# Substitutions in a nanobody against a ricin B lectin domain protein

The target is a ricin B lectin domain-containing protein from Agaricomycetes.

Target sequence: MSSSLSSGQRYKFTNVKGGTILDLSGGDNRSLIGYEDHGGDNQRWILENGNDNQWFIKNAQSGQYINVDGQPQNGAALIVGGDQFVWNIWPDERDQSHFRIFDPNTDLNFDLADHGNPTPGTKVQLWDKTPGKGQTWIIEEA

Starting nanobody, numbered sequentially along the chain: QVQLVESGGGLVQAEGSLRLSCLVSGDYFSDYDLGWYRQAPGKQREFVARINSLGYISYADSVRGRFTISKDNSKKTLYLQMGSLQPEDTAVYYCRLIDMGSYWGQGTQVTVSS

Nothing here was measured experimentally; all structures and binding effects are computational predictions.

## Mutant 1

The binder's CDR2 received tryptophan in place of Tyr56 and histidine in place of Ser58. Predicted affinity went sharply down. Tyr56 had rested against the target's Met1, Ser2, Trp90 and Pro91, while Ser58 hydrogen-bonded to its Gln54 and the backbone of its Asp52. The mutant could not be placed reliably on the target. Both replacements are bulkier, so crowding is plausible.

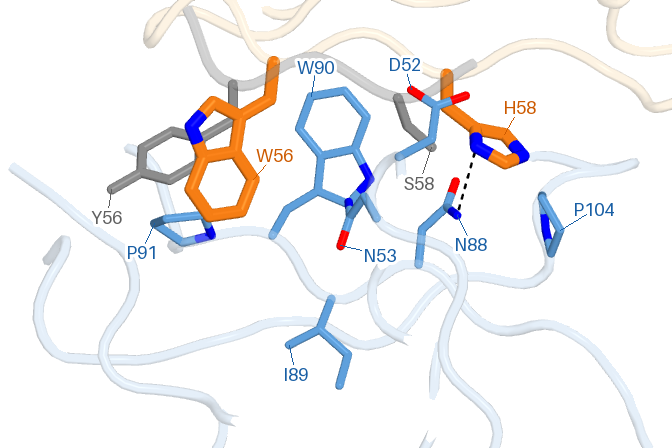
Trp56 and His58 near target Asp52, Asn53, Trp90 and Pro91, with old side chains gray, new ones orange and target residues blue. Each close-up shows one of several predicted models, with close polar atoms joined by dashes; a bond that most other predictions lack is treated as absent in the text.

## Mutant 2

This one carried glutamate in place of Leu54 and leucine in place of Gly55, both in CDR2. The predicted verdict was a badly impaired binder, with no dependable docking. Leu54 had lain against the target's Pro91, Glu93 and Gln96, and Gly55 grazed its Met1. Glutamate may be repelled by that acidic loop, and losing glycine may strain the binder's turn.

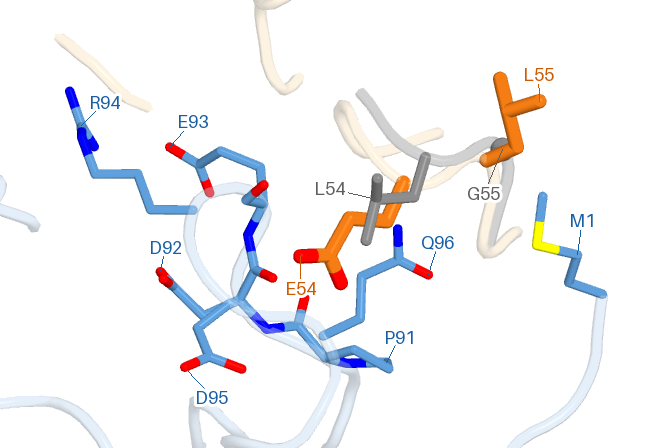
Glu54 and Leu55 overlaid on the earlier pose, near target Met1, Pro91, Glu93 and Gln96.

## Mutant 3

With alanine in place of Leu54 and serine in place of Arg96, the binder was predicted to bind far worse and was dropped. Arg96, in CDR3, had formed a salt bridge with the target's Asp107 and a hydrogen bond to the backbone of its Thr106. No convincing complex emerged. Serine lacks arginine's charge and reach, and alanine offers less packing surface than leucine, so either could be responsible.

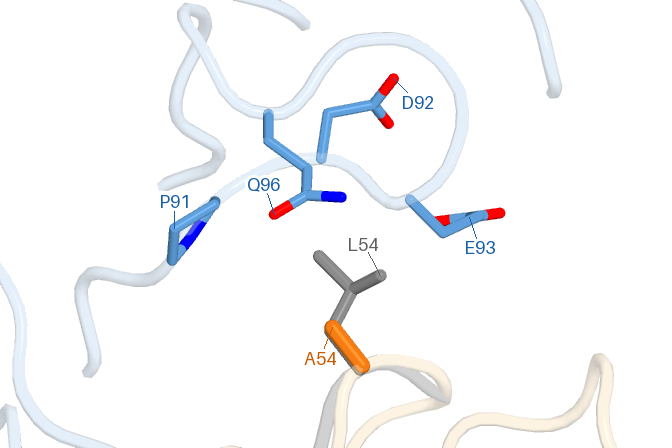
Ala54 overlaid on the earlier pose, beside target Pro91, Glu93 and Gln96.

## Mutant 4

CDR2 took glutamate in place of Arg50 and asparagine in place of Ile57. Modelled affinity fell steeply, leaving no trustworthy pose. Arg50 had salt-bridged the target's Asp107, hydrogen-bonded to its Asn88 and packed against its Trp90, Phe102 and Pro104. Reversing that charge would presumably repel Asp107. Ile57 had bonded to target Asn53 through its backbone, so its side chain's role was less clear.

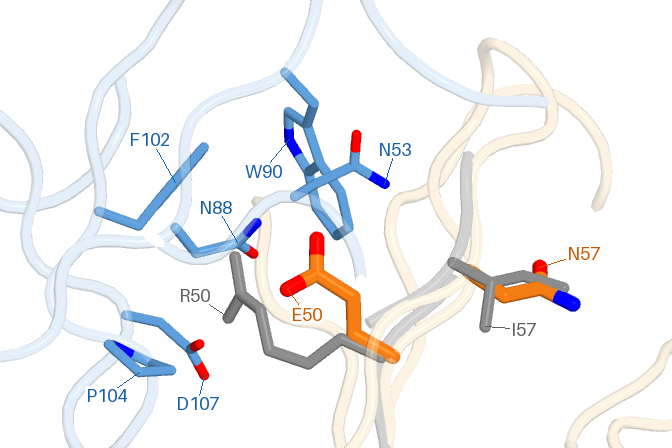
Glu50 and Asn57 overlaid on the earlier pose, with target Asn53, Asn88, Trp90 and Asp107.

## Mutant 5

Here the substitutions were asparagine in place of Arg50 and asparagine in place of Arg96. The computed verdict was severe impairment. Both arginines had paired with the target's Asp107, and the mutant had no well-defined binding position. Short, neutral amides can donate hydrogen bonds, but probably could not replace the reach and charge around that carboxylate.

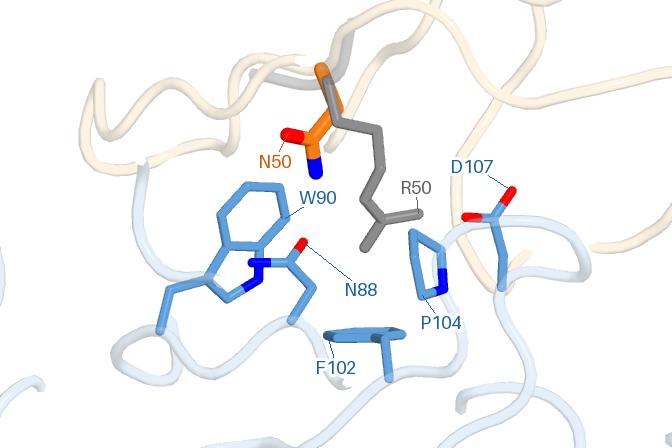
Asn50 overlaid on the earlier pose, facing target Asn88, Trp90, Phe102 and Asp107.

## Mutant 6

The mutant with glutamine in place of Arg50 and aspartate in place of Ser53 was discarded, as it was expected to bind much worse. Its docking was uncertain. Glutamine is longer than asparagine but still cannot salt-bridge the target's Asp107. Ser53, in CDR2, had only brushed the target's Glu93, and aspartate there may have added repulsion.

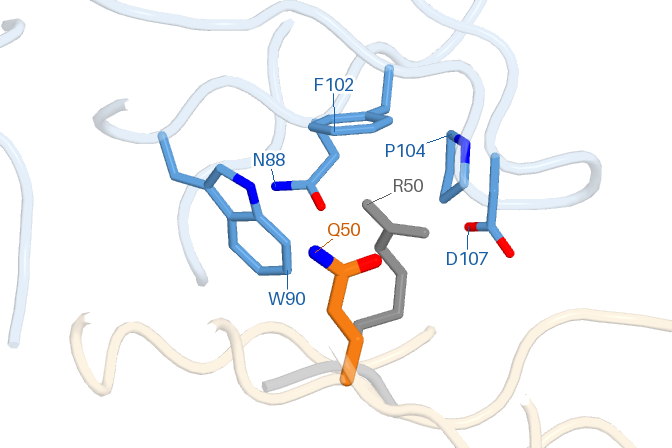
Gln50 overlaid on the earlier pose, among target Asn88, Trp90, Pro104 and Asp107.

## Mutant 7

The binder received threonine in place of Tyr28 in CDR1 and tyrosine in place of Met100 in CDR3. Predicted affinity went up, and this became the working design.

Position 28 had no lasting contact with the target before or after. Met100 had none either, but Tyr100 hydrogen-bonded to the target's Arg94 and packed against its Pro131. Aromatic rings sit well against proline, so a wider interface is a reasonable explanation, although a contribution from Thr28 cannot be excluded.

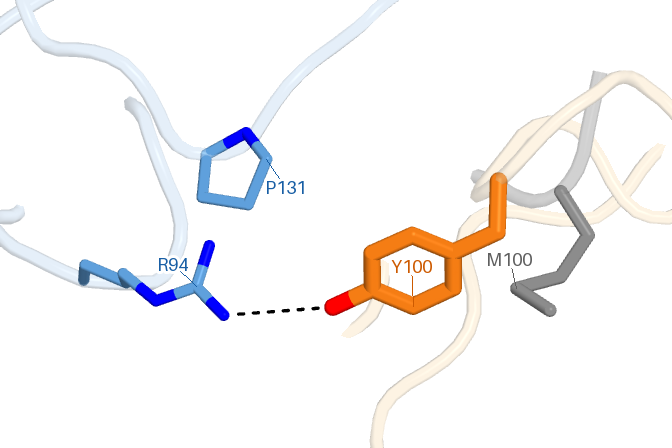
Tyrosine in place of Met100, with target Arg94 and Pro131.

## Mutant 8

On the new working design, CDR2 took methionine in place of Ile51 and tryptophan in place of Tyr59. The predicted verdict was a much poorer binder. Met51 skimmed the target's Trp90 just as isoleucine had. Trp59 kept tyrosine's packing against target Asp52 and its backbone hydrogen bond to target Gln54. The contacts do not explain this loss.

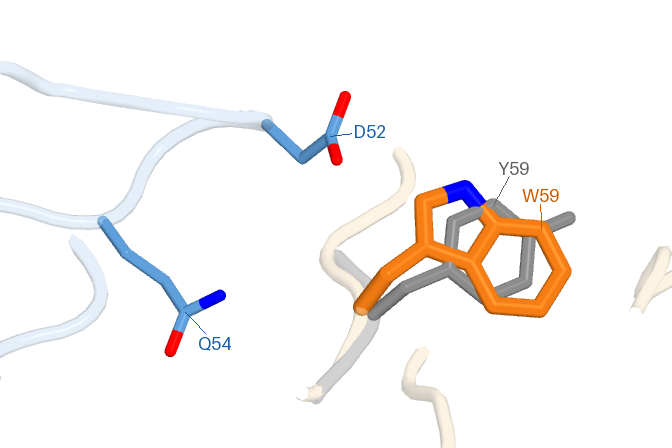
Tryptophan in place of Tyr59, beside target Asp52 and Gln54.

## Mutant 9

With alanine in place of Asn52 and asparagine in place of Gly55, the mutant was predicted to bind far worse and was set aside. The binder's Asn52 had leaned on the target's Trp90, and after the change no reliable pose was found. Alanine would cover less of that ring, while a side chain at position 55 may again have disturbed the CDR2 turn.

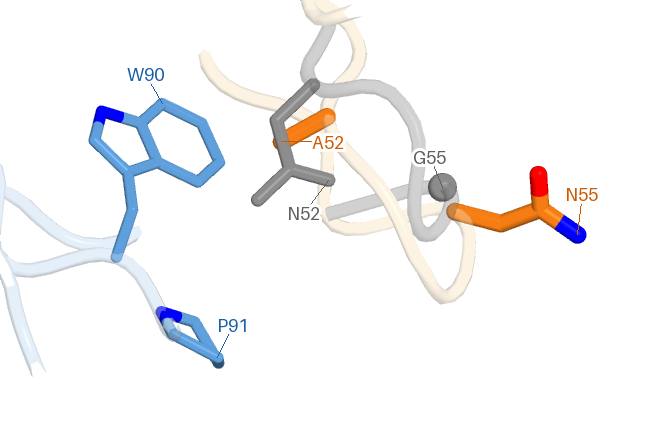
Ala52 and Asn55 near target Trp90 and Pro91.

## Mutant 10

This mutant had threonine in place of Ser53 and threonine in place of Ile57. Computed affinity dropped heavily, and no credible complex formed. The old contacts explain little: Ser53 hardly met the target's Glu93, and Ile57 reached its Asn53 through the backbone, which threonine retains. An effect on CDR2's shape is possible.

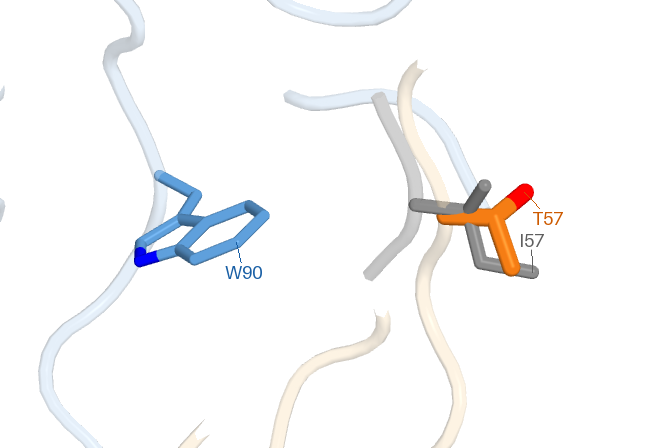
Thr57 overlaid on the earlier pose, with target Trp90.

## Mutant 11

The substitutions were glycine in place of Ser53 in CDR2 and serine in place of Ile98 in CDR3. The predicted verdict was an improved binder, which became the working design.

Ile98 had simply packed against the target's Asp107. Ser98 kept that contact and added a hydrogen bond, and a hydroxyl should suit a carboxylate better than a hydrocarbon does. Gly53 made no steady contact, though it may have eased the turn, so the credit cannot be divided. The binder's Tyr100 lost its hydrogen bond to target Arg94, suggesting that bond was dispensable.

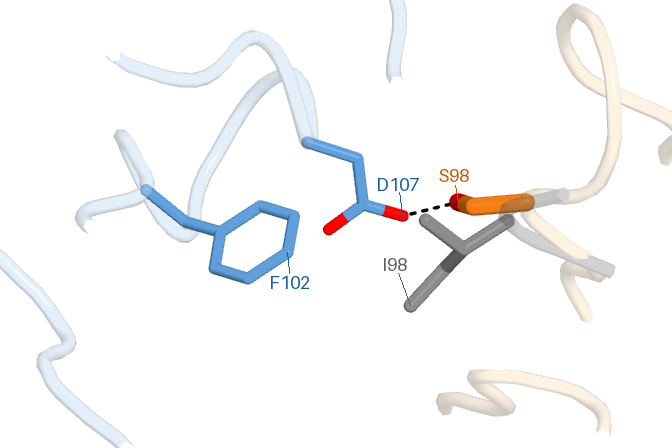
Serine in place of Ile98, next to target Phe102 and Asp107.

## Mutant 12

The working design, given lysine in place of Arg50 and tryptophan in place of Ile51, was expected to bind far worse, and the pair was dropped. The pose became unreliable even with a positive charge at position 50. Lysine lacks the flat guanidinium group that may let arginine engage the target's Asp107, Asn88 and nearby rings together. Alternatively, the bulky Trp51 could have distorted CDR2.

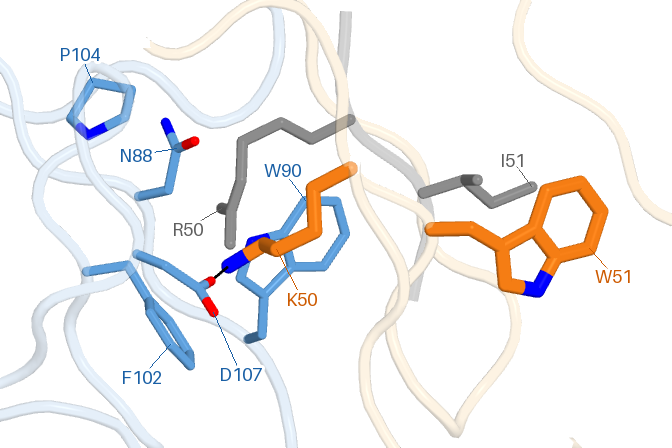
Lys50 and Trp51 with target Asn88, Trp90, Phe102 and Asp107.

## Mutant 13

This one combined asparagine in place of Arg50 with valine in place of Ile57. Predicted affinity was far lower, with no settled docking. Valine is a mild change at a position that bonded through its backbone. Suspicion therefore falls on losing Arg50's salt bridge to target Asp107, although every mutant altering Ile57 had also fared badly.

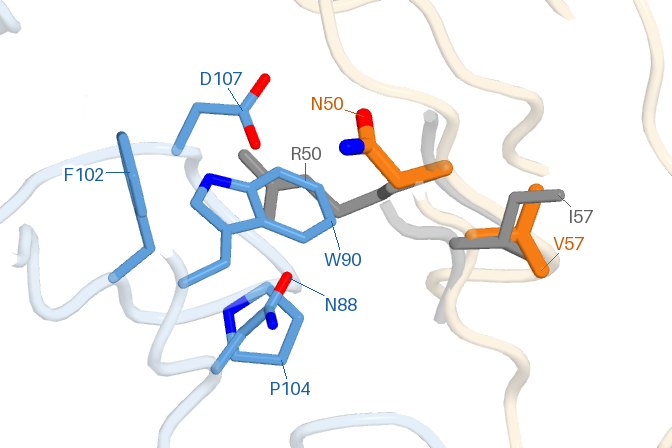
Asn50 and Val57 overlaid on the earlier pose, with target Asn88, Trp90 and Asp107.

## Mutant 14

The binder took serine in place of Arg50 and glutamate in place of Gly101. The modelled verdict was a greatly weakened binder, lacking a dependable pose. Serine would probably leave a gap beside the target's Trp90 and Phe102, besides giving up the salt bridge. Gly101, in CDR3, had grazed the target's Asp128, which could repel a glutamate.

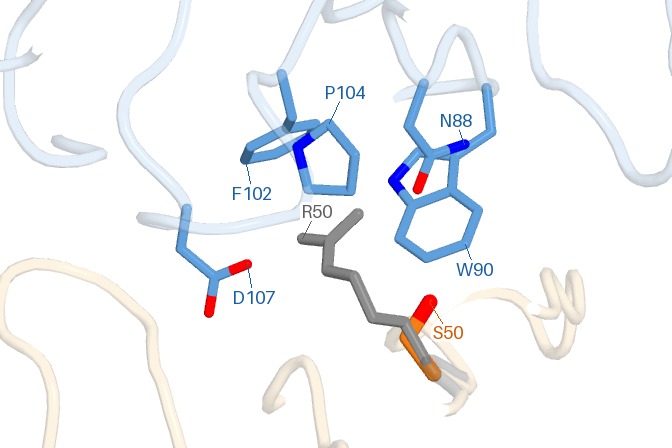
Ser50 overlaid on the earlier pose, facing target Trp90, Phe102, Pro104 and Asp107.

## Mutant 15

With asparagine in place of Asp33 and alanine in place of Gly101, there was no clear gain or loss in predicted binding, and the working design stayed unchanged.

Asp33, in CDR1, had salt-bridged the target's Lys129 while sitting near the like charge of its Glu93. Asn33 gave up both and hydrogen-bonded to target Asp107. Meanwhile, the binder's Tyr37 lost its hydrogen bond to Asp107, and its Arg96 lost both packing and salt bridge there. Ala101 made no lasting contact. Gains and losses may have roughly cancelled.

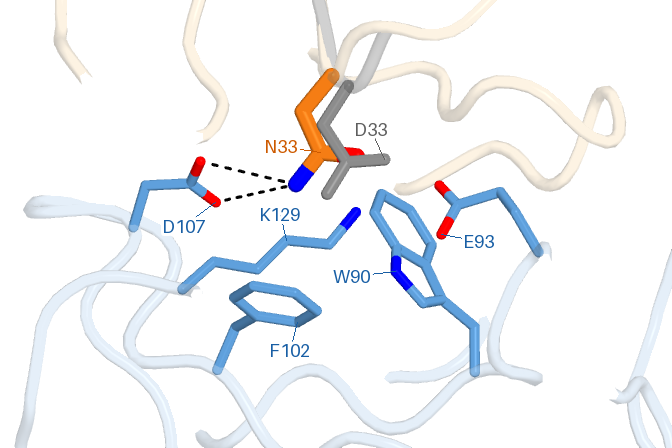
Asparagine in place of Asp33, with target Glu93, Asp107 and Lys129.

## Mutant 16

CDR2 received isoleucine in place of Gly55 and glycine in place of Tyr59. Predicted affinity fell a long way, and no convincing pose remained. Glycine removes the ring that had rested on the target's Asp52 and may loosen the backbone that bonded to its Gln54. Isoleucine, like the other replacements at position 55, may not have suited the turn.

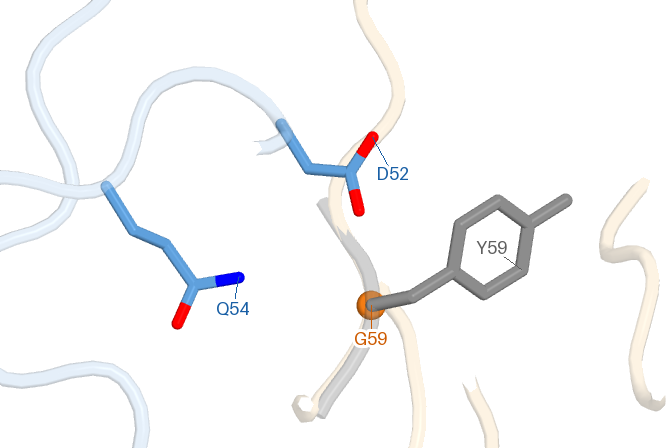
Gly59 overlaid on the earlier pose, beside target Asp52 and Gln54.

## What the predictions favor for this target

The best design was mutant 11, carrying Thr28, Gly53, Ser98 and Tyr100. It was predicted to bind far better than the start, with a confidently modelled interface.

Final sequence: QVQLVESGGGLVQAEGSLRLSCLVSGDTFSDYDLGWYRQAPGKQREFVARINGLGYISYADSVRGRFTISKDNSKKTLYLQMGSLQPEDTAVYYCRLSDYGSYWGQGTQVTVSS

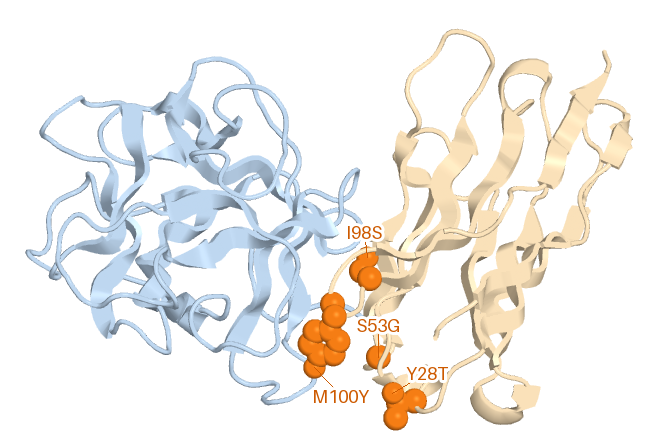
The whole final complex, with the target pale blue, the binder pale orange and side chains that differ from the start as orange spheres.

The predictions favor surrounding the target's Asp107 with positive charges and hydrogen-bond donors: the binder's Arg50, Arg96, Tyr37 and Ser98. Every mutant replacing Arg50 fared far worse, even with lysine, though each carried a second substitution.

They also favor preserving the CDR2 surface, with Asn52 and aromatic Tyr56 on target Trp90, aliphatic Leu54 on Pro91, and small polar Ser58 and aromatic Tyr59 against Asp52 and Gln54. The framework adds Phe47 against target Pro104 and Asn105, and Arg64 paired with Asp52, though neither was varied. At the edge, an aromatic at position 100 appears to suit target Pro131, while position 33 tolerated a neutral amide.

The changes to avoid, by these predictions, are removing either arginine at Asp107, replacing Gly55 or Ile57, adding bulk to CDR2, and putting acidic side chains near the target's Glu93, Asp107 or Asp128.